Mutations in a nanobody designed against the toxin HicA

Target, HicA from Alphaproteobacteria: MVKPAKLYQQLLASRAGVISFRDFVRLLEAFGFVHDRTIGSHRQYVHPKVPRSLPVQPTGKDAKRYQVRELLDIVEAYGLHIEK

Starting nanobody, numbered sequentially along its chain: QVQLQESGGGLVQPGGSLRLSCAASGFTFSNDAMYWVRQAPEKGLEWVSTISRTGSKTYYKDSVKGRFTVSRDNAKNTLYLQMNSLKPEDAAQYYCAKRAYMYGGSYYGHSNGIYRGQGTQVTVSS

All structures and outcomes here come from a prediction model, with no binding measured.

Trial 1. What do the binder mutations Thr50Val and Arg99Ile do to the starting design?

Result: They are expected to reduce affinity and are dropped. Originally, Thr50 in CDR2 hydrogen-bonds to the backbone of target Pro48, while Arg99 in CDR3 lies against target Val46, Pro51 and Arg52. Both replacements are nonpolar, but the variant cannot be placed reliably, so their contacts are unknown.

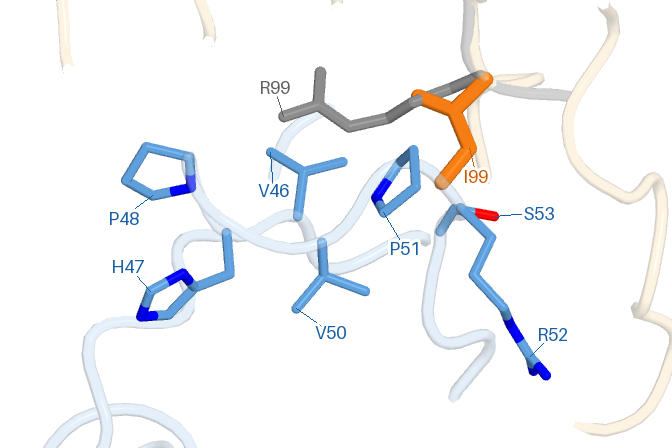
Arg99Ile, overlaid on the earlier pose near target Val46, Pro51 and Arg52, with the old side chain gray, the new one orange and target residues blue. Each close-up shows one of several predicted models, with close polar atoms joined by dashes; the text goes by what most predictions agree on, which may be fewer bonds.

Trial 2. How does the binder fare with Thr50Tyr plus the CDR3 mutations Tyr103Met and Tyr107Phe?

Result: Predicted affinity is about the same, so the starting design stays. Positions 50 and 107 lose their hydrogen bonds, though Tyr50 still touches target Pro48. Phe107 now meets target Ile74, and Met103 covers target Ile39 and Gly40. New packing may offset the lost polar contacts.

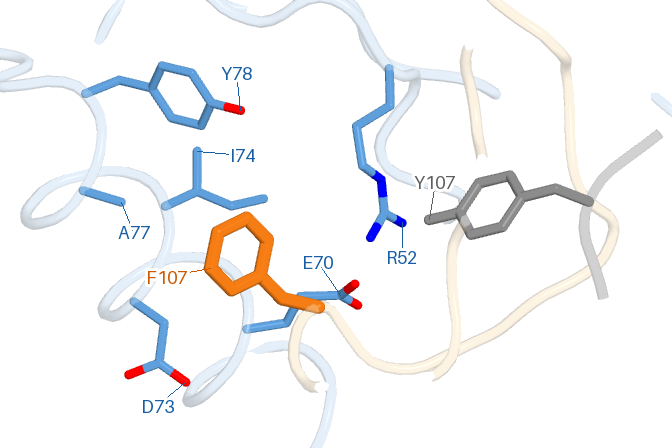
Tyr107Phe near target Arg52 and Ile74, with the old binder overlaid on the new pose.

Trial 3. What follows from Met102Tyr and Tyr103Asp in the binder's CDR3?

Result: The calculation favors the pair, giving the best design so far. Tyr102 keeps the backbone hydrogen bond to target Gln44 and the contact with Pro55, and adds packing against target His42. Asp103 only grazes target Ile39, where tyrosine rested. The broader side chain at 102 may help, as may an acid facing a basic target.

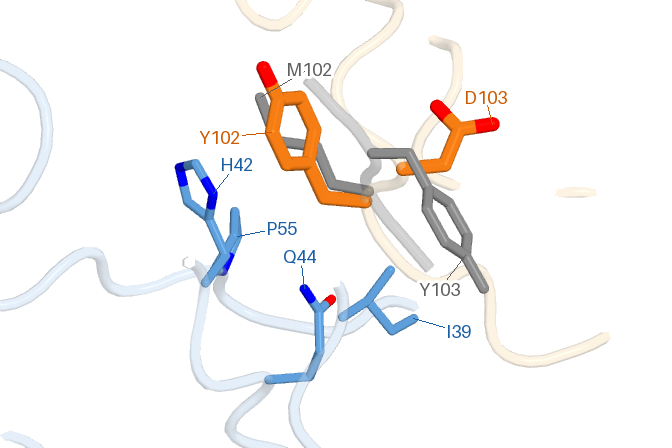
Met102Tyr and Tyr103Asp with target Ile39, His42, Gln44 and Pro55.

Trial 4. Do the binder mutations Thr54Ser in CDR2 and Asn112Leu in CDR3 matter?

Result: They are disfavored by the calculation and discarded. Neither position holds a steady target contact before or after. Contacts shift elsewhere, including loss of a backbone hydrogen bond between binder Ala100 and target Pro51, but no direct cause is evident.

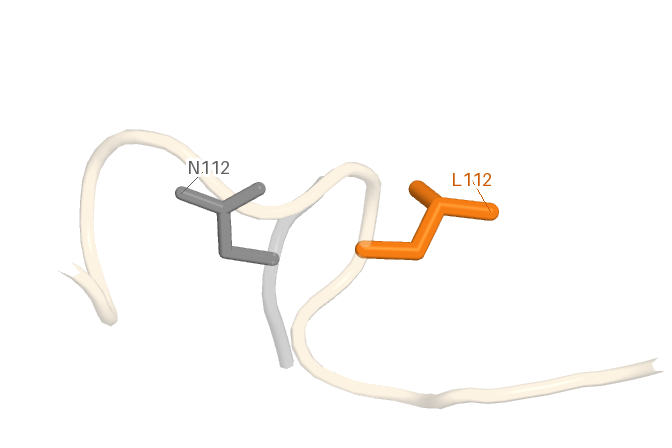
Asn112Leu, with the old binder overlaid on the new pose.

Trial 5. What happens when the binder takes Asp32Tyr in CDR1 with Lys98Phe, Arg99Gln and Tyr101His in CDR3?

Result: Expected affinity falls sharply, and the trial 3 design stays. Beforehand, Asp32 forms a salt bridge with target Arg37, and Tyr101 hydrogen-bonds to target Asp36 and Arg37 amid broad packing. Tyrosine at 32 cannot supply that charge pairing, but with no reliable pose for the variant, the blame cannot be divided.

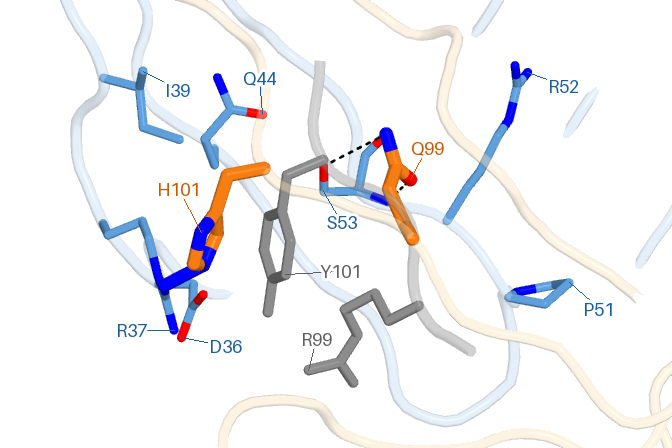
Tyr101His and Arg99Gln with target Asp36, Arg37, Pro51 and Arg52.

Trial 6. How does the binder respond to Tyr35Phe in CDR1, together with Tyr102Phe and Asn112Asp?

Result: This set is expected to enhance affinity and is carried forward. Phe35 still rests on target Val50 and Pro51 but lacks the hydroxyl that bonded to the backbone of target His47 and Val50. Binder Arg99 takes over those bonds, suggesting that the hydroxyl competes with it. Phe102 keeps its predecessor's contacts, and Asp112 brushes target Arg52. No mutation can be credited alone.

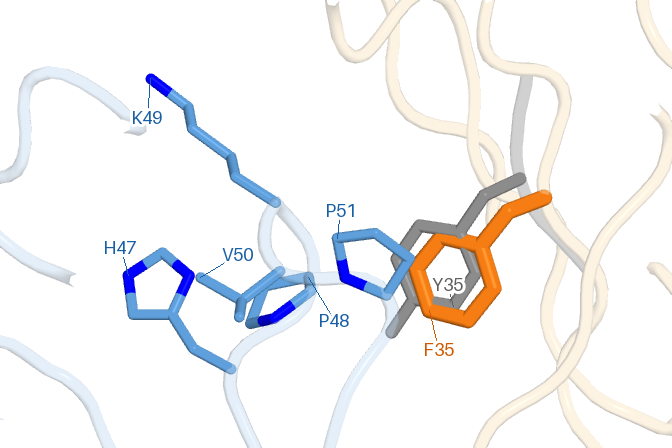
Tyr35Phe with target His47, Val50 and Pro51.

Trial 7. What is the effect of adding acids to the binder through Asn31Asp in CDR1 and Thr54Asp?

Result: The calculation is essentially indifferent, so neither is kept. Position 31 goes from grazing target Arg37 to bonding with it through the binder's backbone, while position 54 still has no steady partner. An added hydrogen bond need not bring a net gain.

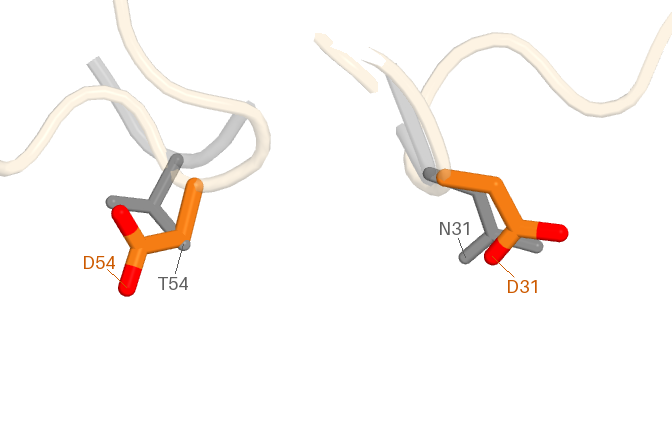
Asn31Asp and Thr54Asp on the binder.

Trial 8. What do Tyr101Thr and Asp112Gln do in the binder's CDR3?

Result: They are strongly disfavored and are dropped. Tyr101 bonds to target Asp36 and lies against target Arg37, Ile39, Gln44 and Ser53, whereas threonine scarcely reaches this patch and is probably too short. Gln112 has no steady contact, and binder Asp32 loses its salt bridge.

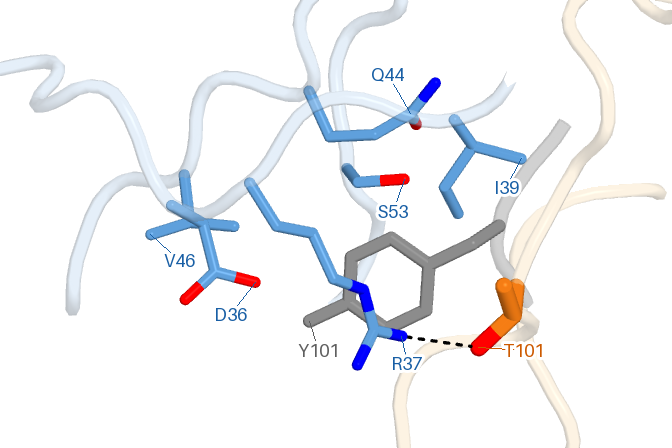
Tyr101Thr with target Asp36, Arg37, Ile39 and Gln44.

Trial 9. How do Arg99Ser and Tyr108Arg, both in the binder's CDR3, compare with the best design so far?

Result: Reduced affinity is expected, so the trial 6 design stays. Ser99 bonds to the backbone of target Pro51 and Ser53 but gives up arginine's bonds to target His47 and Val50 and its packing on Val46. Arg108 loses tyrosine's contact with target Pro55. Either loss could be responsible.

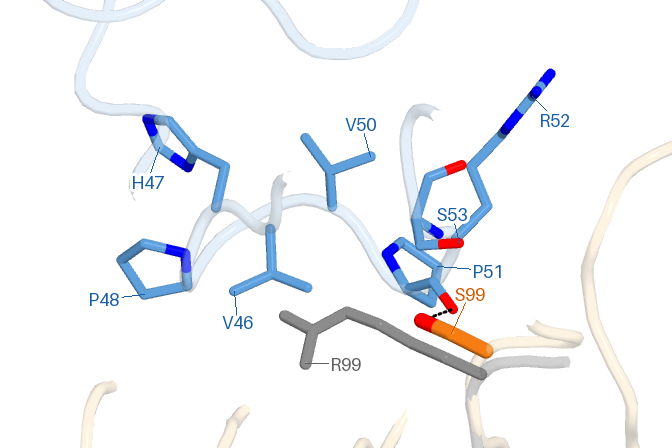
Arg99Ser with target His47, Val50, Pro51 and Ser53.

Trial 10. What comes of combining binder Thr54Asp with Gly104Ser, Tyr107Asp and His110Ser in CDR3?

Result: The combination is favored by the calculation and becomes the best design so far. Position 104 only skims target His42 before and after, and the others have no steady contact. Binder Asp103 gains packing on target Ile39, while binder Phe102 loses its packing on target His42 and Pro55. These contacts do not explain the gain, though added negative charge may contribute.

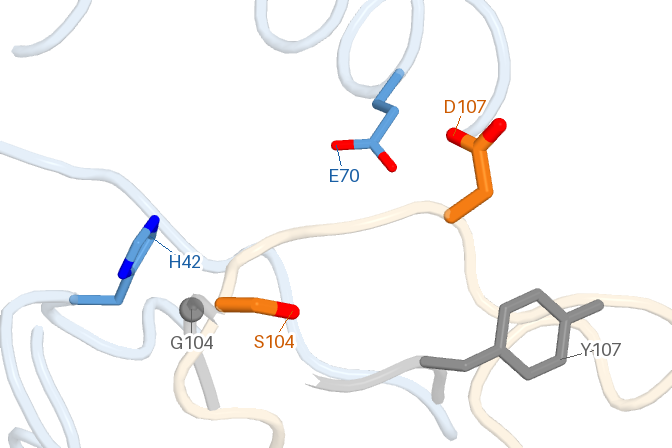
Tyr107Asp and Gly104Ser near target His42 and Glu70, with the old binder overlaid on the new pose.

Trial 11. What if the binder receives Arg53Asp in CDR2 and Asp103Met?

Result: A large drop in affinity is predicted, and both are discarded. Binder Arg53, although close to the like charge of target Arg37, forms a salt bridge with target Asp36 that aspartate cannot make. Met103 still touches target Ile39 but loses hydrogen bonds to target Ser41 and His42. Binder Asp32 also loses its salt bridge, so weaker polar pairing is a likely cause.

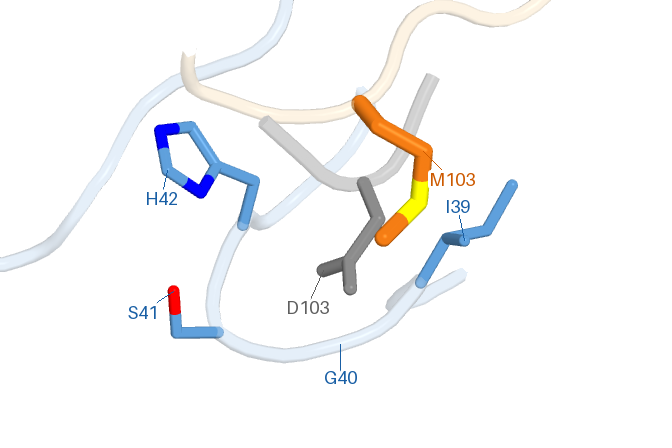
Asp103Met with target Ile39, Ser41 and His42.

Trial 12. Where do the binder mutations Phe35Tyr and Lys98Asn lead?

Result: The calculation heavily disfavors them, leaving the trial 10 design in place. There, Phe35 sits against target Val50 and Pro51, and Lys98 makes only glancing contact with that proline. The variant has no dependable pose, so the cause is unresolved.

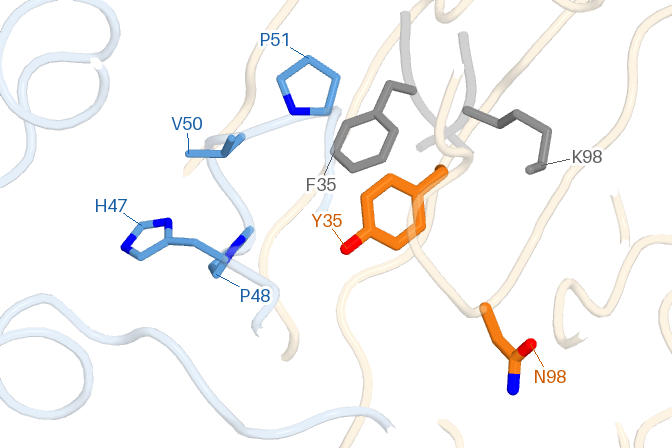
Phe35Tyr and Lys98Asn with target His47, Val50 and Pro51.

Trial 13. How do Asn31Asp and Ala33Asp in the binder's CDR1 perform?

Result: They are expected to enhance affinity, and both are kept. Asp31 retains the backbone hydrogen bond that asparagine now makes to target Arg37, and position 33 has no steady contact either way. The contacts offer no explanation, although longer-range attraction to the basic target is plausible.

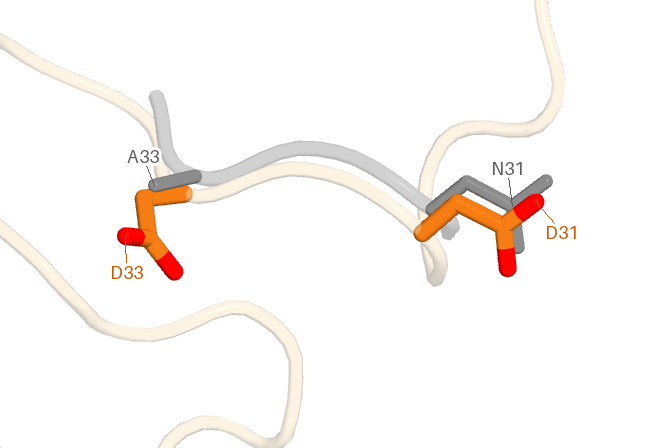
Asn31Asp and Ala33Asp on the binder.

Trial 14. What changes with Asp103His and Gly113Phe in the binder's CDR3?

Result: Predicted affinity declines, and the pair is dropped. His103 stays against target Ile39 but loses aspartate's negative charge and its bond to the backbone of target Ser41, which may account for the decline. Phe113 adds bulk while only brushing target Pro51.

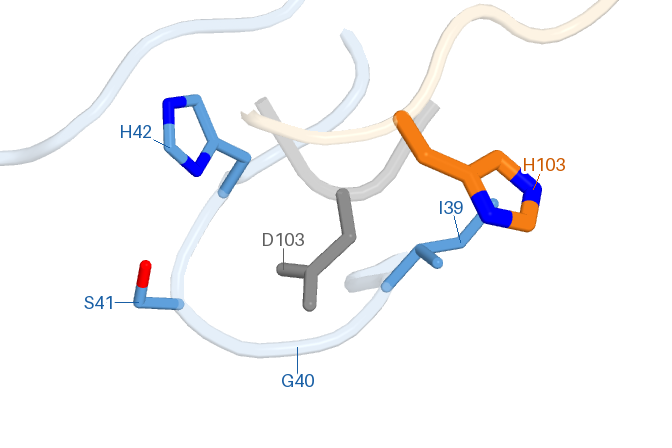
Asp103His with target Ile39 and Ser41.

Trial 15. How does the binder fare with Tyr59Ile in CDR2 and Tyr101Gln?

Result: The calculation disfavors this variant, so the trial 13 design stays. Ile59 preserves the contact with target Pro48, but Gln101 loses the bond to target Asp36 and most of the ring's packing. Neighboring binder residues Ala100 and Phe102 lose backbone hydrogen bonds too, suggesting that Tyr101 helps seat the loop.

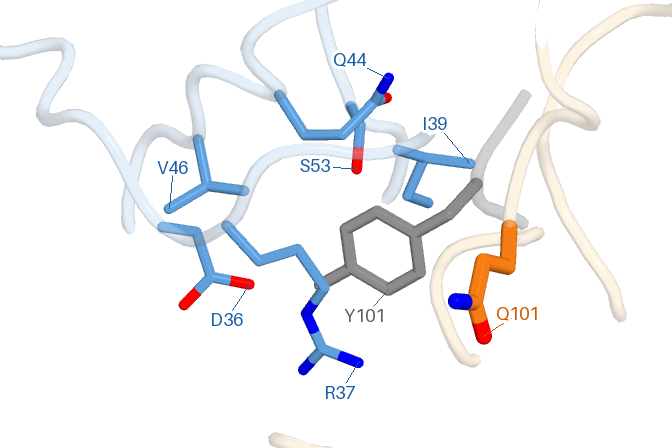
Tyr101Gln with target Asp36, Arg37, Gln44 and Ser53.

Trial 16. What happens when binder Phe35Tyr is paired with Phe102Pro?

Result: The pair is expected to reduce affinity greatly and is not kept. Tyr35 bonds to the backbone of target His47 and Val50, while binder Arg99 loses its bond to that valine and its packing on target Pro51. Pro102 retains the backbone bond to target Gln44, though its rigid ring may strain the loop.

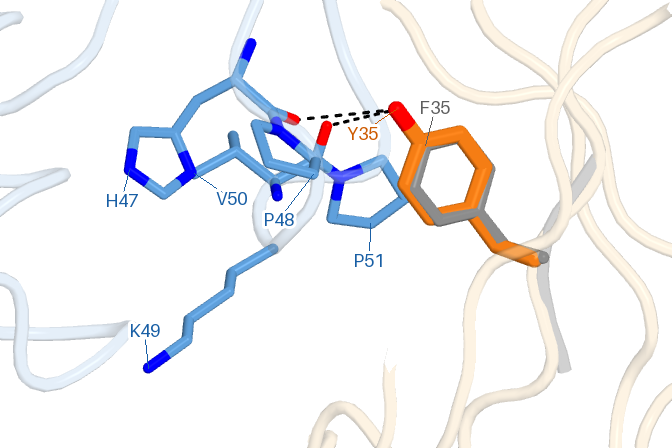
Phe35Tyr with target His47, Val50 and Pro51.

Trial 17. What about binder Phe35Tyr with Asp103Tyr?

Result: The calculation strongly disfavors this pair, and it is discarded. Tyr35 again bonds to the backbone of target Val50 as binder Arg99 loses that bond, which fits competition between them. Tyr103 touches target Ile39 but lacks aspartate's bond to target Ser41.

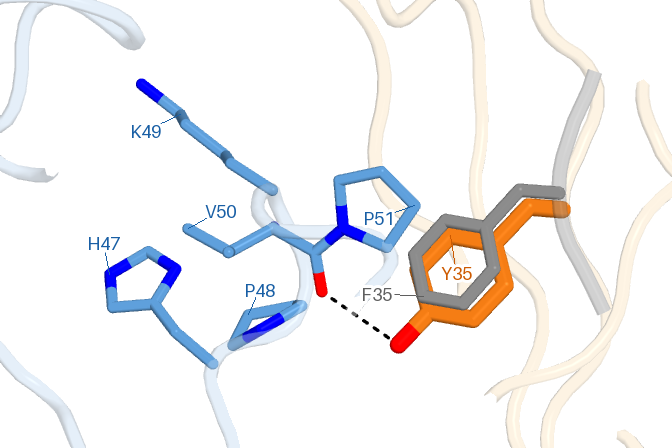
Phe35Tyr with the target stretch from His47 to Pro51.

The best design overall, from trial 13, is strongly favored over the start by the calculation: QVQLQESGGGLVQPGGSLRLSCAASGFTFSDDDMFWVRQAPEKGLEWVSTISRDGSKTYYKDSVKGRFTVSRDNAKNTLYLQMNSLKPEDAAQYYCAKRAYFDSGSDYGSSDGIYRGQGTQVTVSS

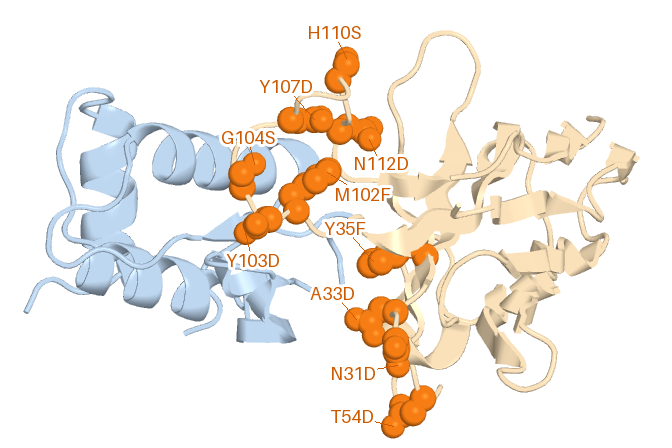
The final complex, with the target pale blue, the binder pale orange and side chains that differ from the start as orange spheres.

Because every trial combines mutations, the preferences of single positions are inferences. The predictions favor an interface centered on CDR3, with binder Arg99 reaching the backbone of target His47 and Val50, and binder Tyr101 bonding to target Asp36 while its ring covers the adjoining surface. They also favor an aromatic residue at binder position 102, whose backbone bonds to target Gln44, and aspartate at 103 beside target Ile39 and Ser41.

Around this core, the favored binder sets Phe35 against target Val50 and Pro51, and uses Trp47, Thr50 and Tyr59 to cover target Pro48 and Lys49. Salt bridges join binder Asp32 to target Arg37 and binder Arg53 to target Asp36. Extra acids at the edges accompany the predicted gains but do not guarantee one. The binder changes to avoid, by these predictions, are restoring the hydroxyl at 35, shrinking 99 or 101, placing proline at 102, replacing Asp103 and breaking either salt bridge.